Editing an antibody Fv against NADH dehydrogenase subunit E

The target is NADH dehydrogenase subunit E from Roseobacteraceae: MKRMMAAASAGLVLTLGACIAPPEGVNPEDVQEYKLAAASIGCEMATEADFQPVELQAGLTREQSTGITSYLLSKGEAERLPGGGVKLTTGACS

The starting Fv, numbered sequentially along each chain, is: VH: QITLKESGPTLVKPTQTLTLTCTFSGFPRLNELMAMSWIRQPPGKALEWLASIDHKDEKSYNPSLKSRLTVTKDTSKNQVVLTMTNMDPVDTATYYCARTTRNIVTYWGQGTLVTVSS VL: DIQMTQSPSSLSTSVGDRVTITCRASQDIDDDLAWYQQKPGKAPKLLIYDASKRFSGVASRFSGSGSGTDFTFTISSLQPEDVATYFCQQTEEYPLTFGQGTKLEIK

A model of the two together, with the target as the first chain:
Amino acid sequence: MKRMMAAASAGLVLTLGACIAPPEGVNPEDVQEYKLAAASIGCEMATEADFQPVELQAGLTREQSTGITSYLLSKGEAERLPGGGVKLTTGACS
Amino acid sequence: QITLKESGPTLVKPTQTLTLTCTFSGFPRLNELMAMSWIRQPPGKALEWLASIDHKDEKSYNPSLKSRLTVTKDTSKNQVVLTMTNMDPVDTATYYCARTTRNIVTYWGQGTLVTVSS
Amino acid sequence: DIQMTQSPSSLSTSVGDRVTITCRASQDIDDDLAWYQQKPGKAPKLLIYDASKRFSGVASRFSGSGSGTDFTFTISSLQPEDVATYFCQQTEEYPLTFGQGTKLEIK
Repeated sequence: MKRMMAAASAGLVLTLGACIAPPEGVNPEDVQEYKLAAASIGCEMATEADFQPVELQAGLTREQSTGITSYLLSKGEAERLPGGGVKLTTGACS
Repeated sequence: QITLKESGPTLVKPTQTLTLTCTFSGFPRLNELMAMSWIRQPPGKALEWLASIDHKDEKSYNPSLKSRLTVTKDTSKNQVVLTMTNMDPVDTATYYCARTTRNIVTYWGQGTLVTVSS
Repeated sequence: DIQMTQSPSSLSTSVGDRVTITCRASQDIDDDLAWYQQKPGKAPKLLIYDASKRFSGVASRFSGSGSGTDFTFTISSLQPEDVATYFCQQTEEYPLTFGQGTKLEIK
């Protein structure tokens, strides 16, 4: 579904099965690099200090990192940790 | 896993041209914050940056060596190639391939010792 | 070009001691400084970047501080496996430049 359409009248269908796009300026290769970097630290990013080296390894800004995290959560390829943070559950992390 | 591996001759005679190839794997591409770099270390001495090449093939060279250095990249082969002309015994060093993010070296190759001797 | 000056050039101390190494830049580099560990016969390994941020997998006994021209690297409690040479590097601009290194030994 195109974000532009803002198809609010589509009701519950928009919240279920909606296509979540990667963040602006992020391509599929950046998502792959993010997953590789997360795997290199054990797949869990609980605190800011966990995200920083992942961002350095993957060559990502904080905005891009946050967007990729949200994207992976929406696809079921990551899950939230108790107390905040995320754990990736796909690829090398599955 | 991300790996970087240097290959090329380990013995070169003075005045010859050194060609080193870095083969990299385990990452899909360089992005705009990344570059591939060559860094050398003479035995027992400090690291010296030689050259970098970024995602757009823009090149940067150590000014003290610029006339002797050429760096190129072939993304389809996952290779970065360094050429250094007019080798001299003082150029004896371990040569490292590296990947940088914002000029920070996050991945190093194992290095290859190049000895320049008659 | 930005010159990086480390001190001391060598240091011998005991397991459990606090180790401090300094790095001075010839001009203001904000926090654009990294620290590397290099064991004999091995490639360097990134420990600290942006002056104070610990890289992945790096033990919490390693830390960095400073900004501008004066930077400090600290090992809070020296372990036997920390015997190595430590280098700083400015990441501000080309040409990238490194400190001459500090050789750390255990007495």

All structures and effects on binding here are computed rather than measured, so they are at best a model's reasonable guesses.

The first variant makes the light-chain edit R54F in the starting design, our initial reference. This CDR-L2 arginine only grazes target P53. Predicted binding is essentially unchanged, and the edit is not kept. The phenylalanine also just brushes P53, which suggests that the position is too peripheral for the swap to matter.

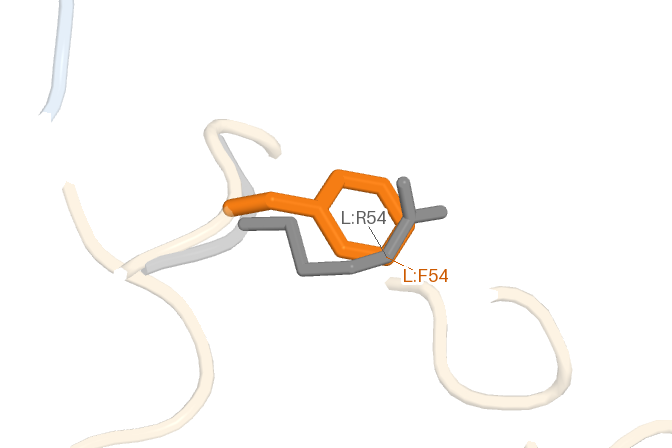
Light-chain R54F, with the old side chain in gray and the new one in orange; target residues, blue in close-ups, are too distant to appear here. These views use one predicted model apiece and draw its polar contacts as dashes; the text counts only contacts that most of the models share.

Heavy-chain T106V changes a CDR-H3 threonine that rests against target L56. The variant ranks higher and becomes the reference. Valine keeps the L56 contact and also meets target Q57. It has nearly the shape of threonine, with a methyl in place of the hydroxyl, so it probably makes a better neighbor for the nonpolar leucine.

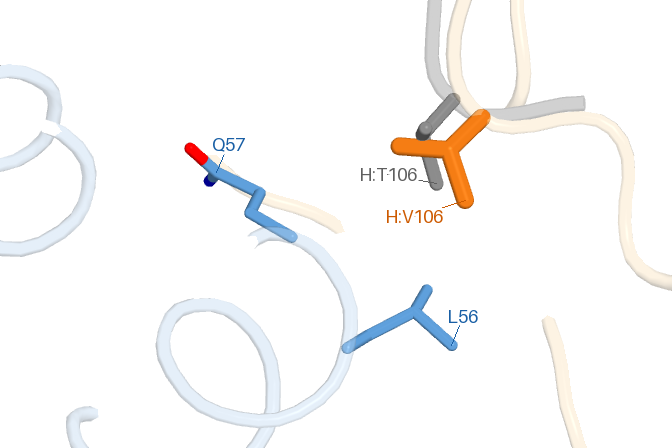
Heavy-chain T106V beside target L56 and Q57.

Heavy-chain R99H replaces a CDR-H3 arginine that forms a salt bridge with target E33 and a hydrogen bond to the backbone of target Q57. Predicted binding is greatly reduced, so the arginine stays. The model can no longer place the Fv reliably. Histidine is shorter and mostly uncharged, and presumably cannot span the distance to the glutamate or balance its charge.

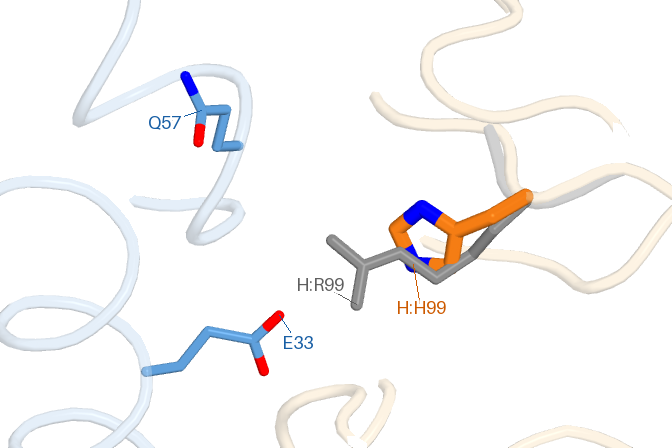
Heavy-chain R99H laid onto the reference pose, with target E33 and Q57.

The next variant combines heavy-chain R102Q and I104T with light-chain S56Y. In the reference, R102 skims target L56, I104 lies against it, and S56 hydrogen-bonds to target Q57. The variant scores about level with the reference, which stands. Q102 has no lasting contact and T104 hardly reaches L56, while the tyrosine trades the hydrogen bond for contact with target I41 and P53. Gains and losses may cancel, or each may be minor.

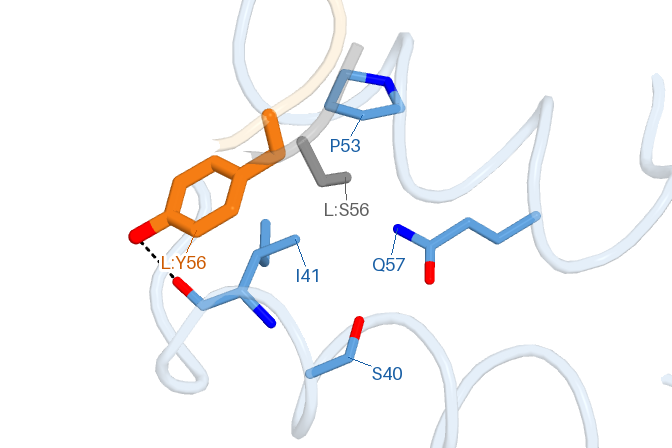
Light-chain S56Y with target S40, I41, P53 and Q57.

Heavy-chain L33R, M34R and S60Y come together. In CDR-H1, L33 touches target G59 and L60, and M34 touches target A58; S60, in CDR-H2, has no stable partner. This variant ranks lower and is dropped. R33 extends to target T61, Y60 stays clear, and R34 gains salt bridges to target D30 and E33 and a bond to the A58 backbone. However, heavy-chain N31 loses its own bond to A58 and its packing against G59, and light-chain F55 leaves target P53. The new interactions apparently fail to repay the disturbance.

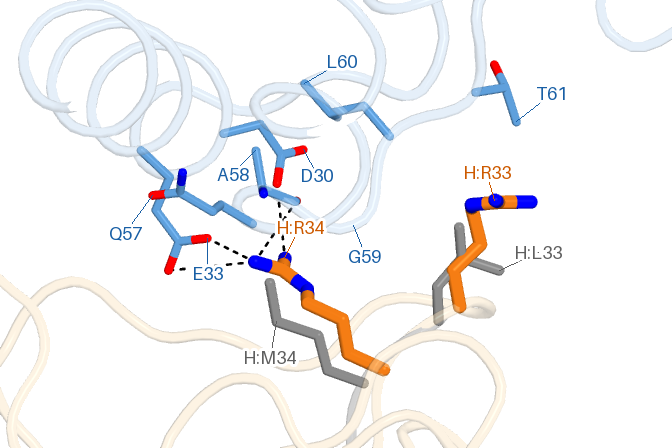
Heavy-chain M34R and L33R with target D30, E33 and Q57 through T61.

Heavy-chain L33Q and M34I alter the same contacts with target A58 through L60, joined by heavy-chain T100L at a site off the interface. Predicted binding is reduced, and none is kept. Q33 touches target G59 and T61, I34 sits by G59 instead of A58, and L100 finds no partner. Heavy-chain N31 stops packing against G59, heavy-chain Y107 shifts its hydrogen bond to the backbone of target Q57, and light-chain Y49 loses its bond to the backbone of target Q52. Such scattered changes suggest that the Fv sits less well overall.

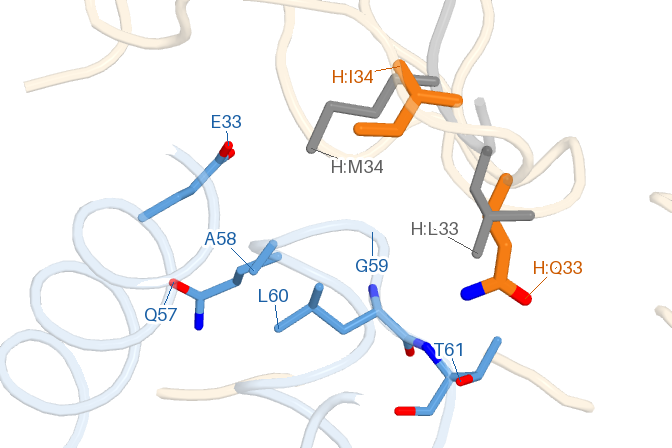
Heavy-chain L33Q and M34I with target E33 and Q57 through T61.

Another variant pairs heavy-chain L33Q and M34G, again facing target A58 through L60, with light-chain R54L, whose arginine has no persistent contact in this reference. It scores far below the reference. Q33 touches only G59, neither G34 nor L54 engages the target, and light-chain Y49 again loses its bond to Q52. Removing the side chain at 34 and loosening the backbone is a plausible cause, though the glycine is not tested alone.

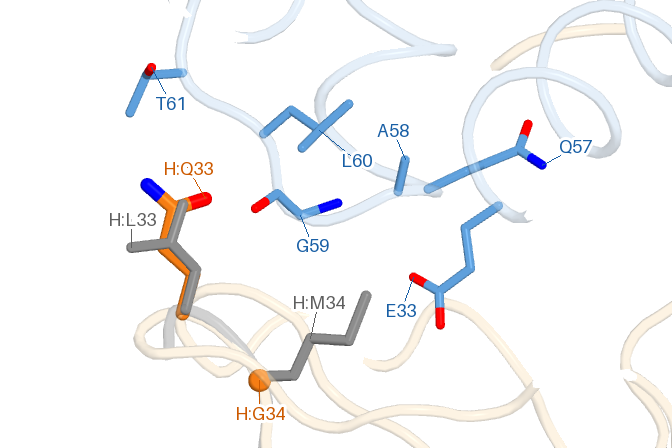
Heavy-chain L33Q and M34G near target E33 and Q57 through T61.

Now consider heavy-chain M34Q and Y107H with light-chain R54F. M34 leans on target A58, Y107 in CDR-H3 hydrogen-bonds to target Q57, and R54 is free of the target. Predicted binding is improved, and all three edits enter the reference. Q34 bonds to the Q57 backbone and touches target G59, H107 lies against Q57, and F54 grazes target Q52 and P53. Heavy-chain R99 and light-chain S56 give up their bonds to Q57, S56 gains contact with P53, and heavy-chain L33 leaves target L60. A slender amide plausibly suits exposed backbone, but the credit cannot be divided, although R54F alone made little difference earlier.

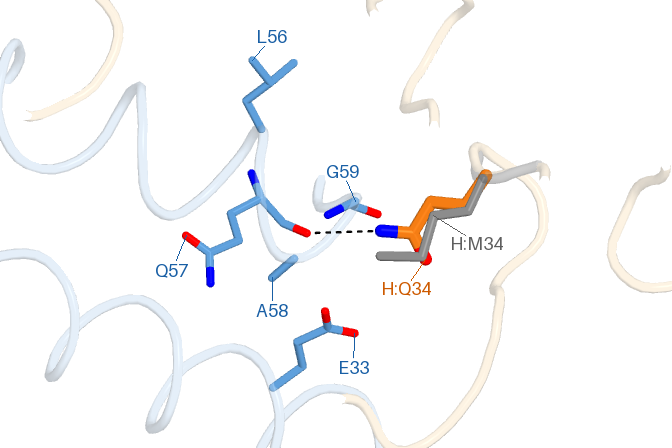
Heavy-chain M34Q, with the old binder laid onto the new pose, beside target E33 and L56 through G59.

Heavy-chain E32R, Q34M and K56E follow. Of the old residues, only Q34 engages the target, at Q57 and G59. The variant ranks lower, leaving the reference in place. Methionine returns to target A58, and heavy-chain R99 regains its bond to the Q57 backbone. R32 just reaches target Q64, and E56 makes no regular contact. This fits a preference for glutamine at 34, though the two charge reversals could also contribute.

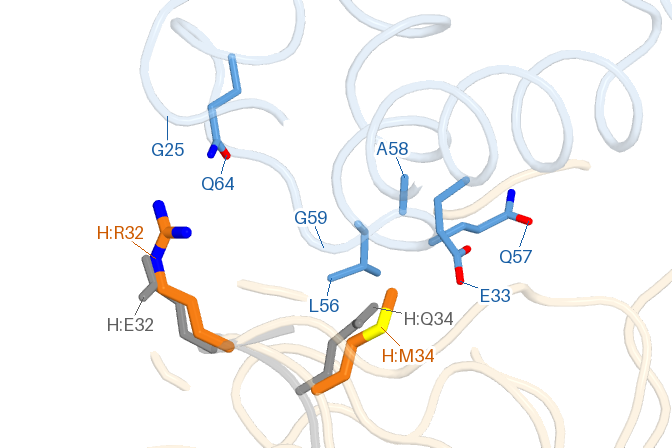
Heavy-chain Q34M and E32R with target G25, E33, L56 through G59 and Q64.

Heavy-chain R99K and R102T are combined with light-chain D31N. R99 pairs with target E33, R102 brushes target L56, and D31 in CDR-L1 lies off the interface. The result scores below the reference. Lysine makes only glancing contact with target E33 and Q57, and the other new residues hold nothing. Positive charge alone seems insufficient at 99, where the salt bridge may need arginine's longer reach and broad guanidinium group.

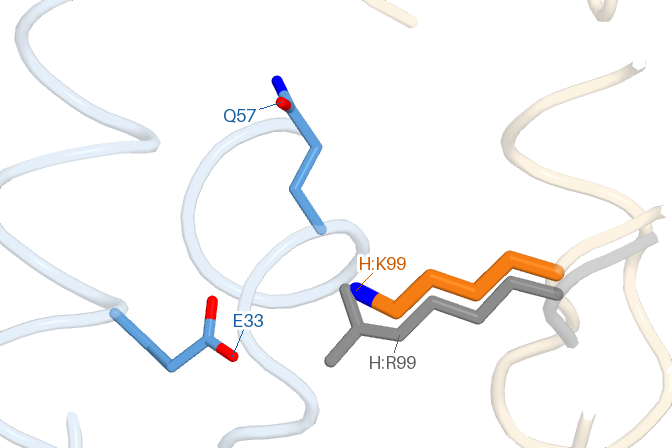
Heavy-chain R99K with target E33 and Q57.

Heavy-chain R99Y comes with light-chain D31S and F54P. These replace, respectively, the partner of target E33, a noncontacting aspartate, and a ring at the fringe of target Q52 and P53. Predicted binding falls sharply, and the edits are discarded. No dependable complex emerges, so new contacts cannot be read. Loss of the arginine is the likely problem, as in the other edits at 99, though proline may also distort CDR-L2.

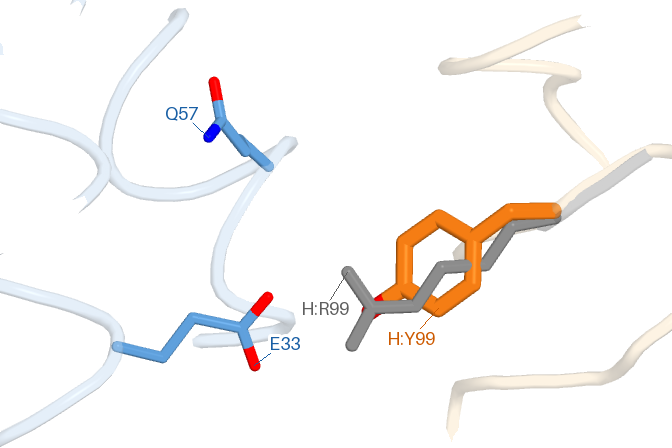
Heavy-chain R99Y laid onto the reference pose, beside target E33 and Q57.

Light-chain S52D puts a negative charge on a CDR-L2 position that has no consistent target contact. The variant ranks about the same and is not adopted. The aspartate finds no partner either, which probably explains the indifference.

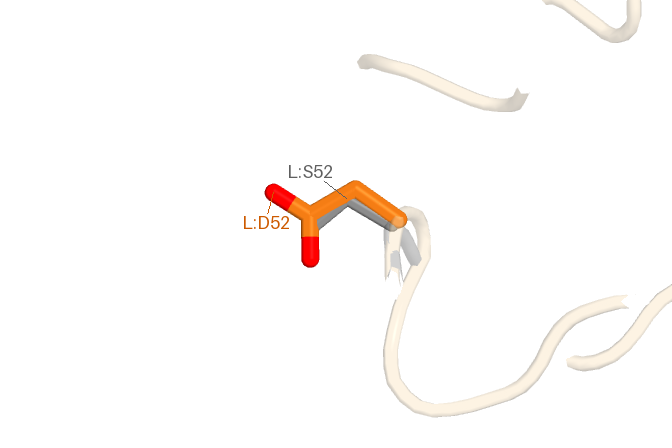
Light-chain S52D, with no target residue near enough to draw.

Next are heavy-chain Q34L, S60Y and H107Y. Q34 bonds to the target Q57 backbone and touches G59, H107 rests on Q57, and S60 is out of contact. This variant ranks far lower. Leucine keeps the G59 contact, but its side chain cannot form the hydrogen bond. Y107 still touches Q57, and Y60 stays clear. Heavy-chain L33 and R99 recover earlier contacts, while heavy-chain P28 comes away from target E29, Q32 and E33. The missing amide and this partial release of CDR-H1 may both count.

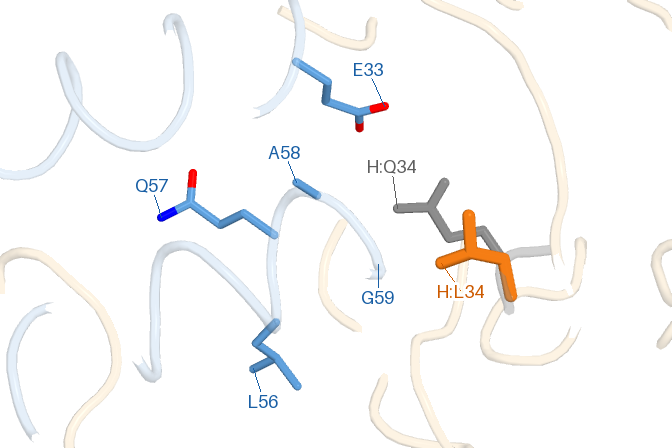
Heavy-chain Q34L with target E33 and L56 through G59.

Heavy-chain R29N and I104W are tried with light-chain Y49M. R29 touches target E29 and forms a salt bridge with target D30, and I104 contacts target L56. The framework residue Y49 lies against target Q52 and L56 and bonds to the Q52 backbone. Predicted binding is greatly reduced, and the reference holds. The Fv's placement becomes uncertain. Losing a salt bridge, losing a hydrogen bond and crowding L56 with tryptophan are all possible causes.

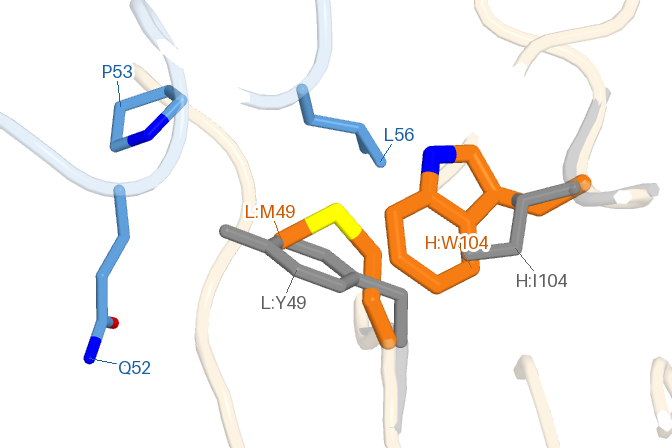
Light-chain Y49M and heavy-chain I104W laid onto the reference pose, with target Q52, P53 and L56.

Heavy-chain E32V is combined with light-chain D31E and K53Y. Among these sites only K53 touches the target, at Q52. The variant scores far below the reference. Y53 still meets Q52, the other two remain out of contact, and light-chain S56 slips off target P53. These small contact changes do not explain so large a drop.

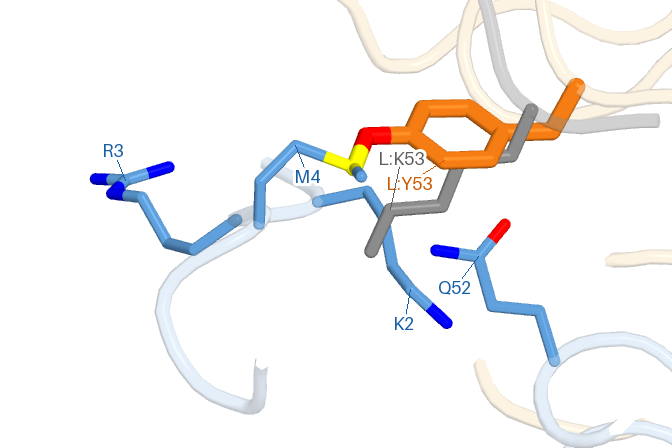
Light-chain K53Y with target K2, R3, M4 and Q52.

Heavy-chain Q34Y, on its own, replaces the glutamine that bonds to the target Q57 backbone and touches G59. It ranks far lower, so glutamine stays. Tyrosine also bonds to that backbone and lies against Q57, but heavy-chain N31 loses its hold on G59, and heavy-chain T101 loses its bond to the target L56 backbone. The ring probably displaces its neighbors, so a hydrogen bond from 34 seems useful only if the side chain also fits.

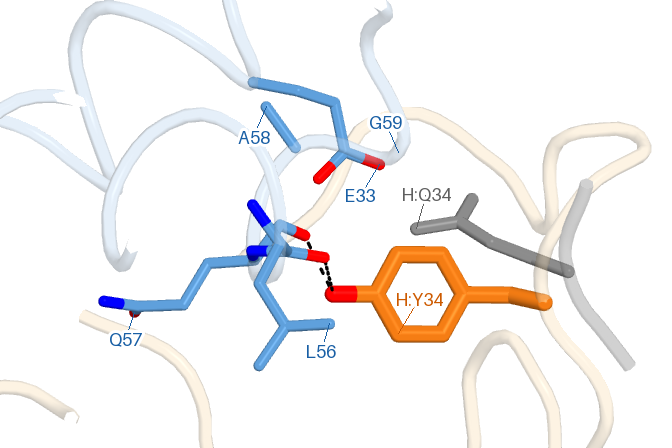
Heavy-chain Q34Y with target E33 and L56 through G59.

Heavy-chain L33S, H55Y and V105P change one residue in each heavy-chain CDR. L33 rests on target G59, while H55 and V105 have no settled contact. The variant scores above the reference and replaces it. Serine only skims G59, and Y55 and P105 remain off the target. Heavy-chain R29, however, nestles against target D30 and E33 and adds a salt bridge to E33. Heavy-chain N31 loses its bond to target A58, and heavy-chain I104 leaves target L56. The benefit may be indirect, through loop shape, and no single edit can be credited.

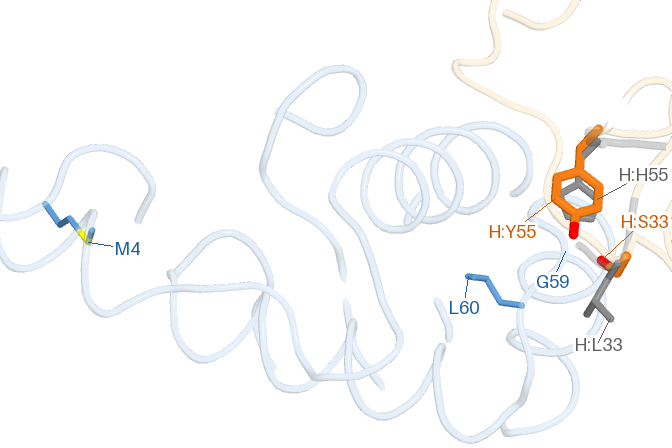
Heavy-chain L33S and H55Y with target M4, G59 and L60.

This variant is the best overall, ranking far higher than the start, with a confidently predicted interface. It carries heavy-chain L33S, M34Q, H55Y, V105P, T106V and Y107H, and light-chain R54F.

Its sequence is: VH: QITLKESGPTLVKPTQTLTLTCTFSGFPRLNESQAMSWIRQPPGKALEWLASIDYKDEKSYNPSLKSRLTVTKDTSKNQVVLTMTNMDPVDTATYYCARTTRNIPVHWGQGTLVTVSS VL: DIQMTQSPSSLSTSVGDRVTITCRASQDIDDDLAWYQQKPGKAPKLLIYDASKFFSGVASRFSGSGSGTDFTFTISSLQPEDVATYFCQQTEEYPLTFGQGTKLEIK

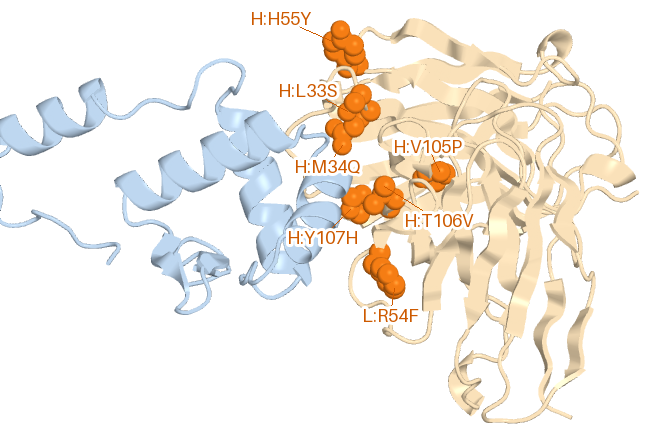
The final complex, with the target in pale blue, the binder in pale orange and side chains that differ from the start as orange spheres.

The predictions favor a binder that meets the acidic target residues D30 and E33 with arginines at heavy-chain 29 and 99, with heavy-chain P28 lying against the same helix. The evidence is clearest at 99, where histidine alone is very costly and the variants carrying lysine or tyrosine also rank lower.

Along the target helix bearing Q52, P53, L56 and Q57, they favor nonpolar and aromatic surfaces: valine over threonine at heavy-chain 106, alongside light-chain Y49 and F55 and heavy-chain H107. Where that helix ends, from L56 to G59, its backbone takes hydrogen bonds from heavy-chain N31, Q34 and T101 and from both arginines. Heavy-chain 34 does best with a slim, neutral, polar side chain, and variants with a hydrophobic, charged, aromatic or absent side chain there all fare worse.

The changes to avoid, by these predictions, are those that remove the E33 salt bridge or add a contact at the cost of neighboring backbone hydrogen bonds. Single edits at the peripheral light-chain positions 52 and 54 do little, but combinations at the margin of the interface can move predicted binding either way, so an edit should be judged by what happens across the whole site.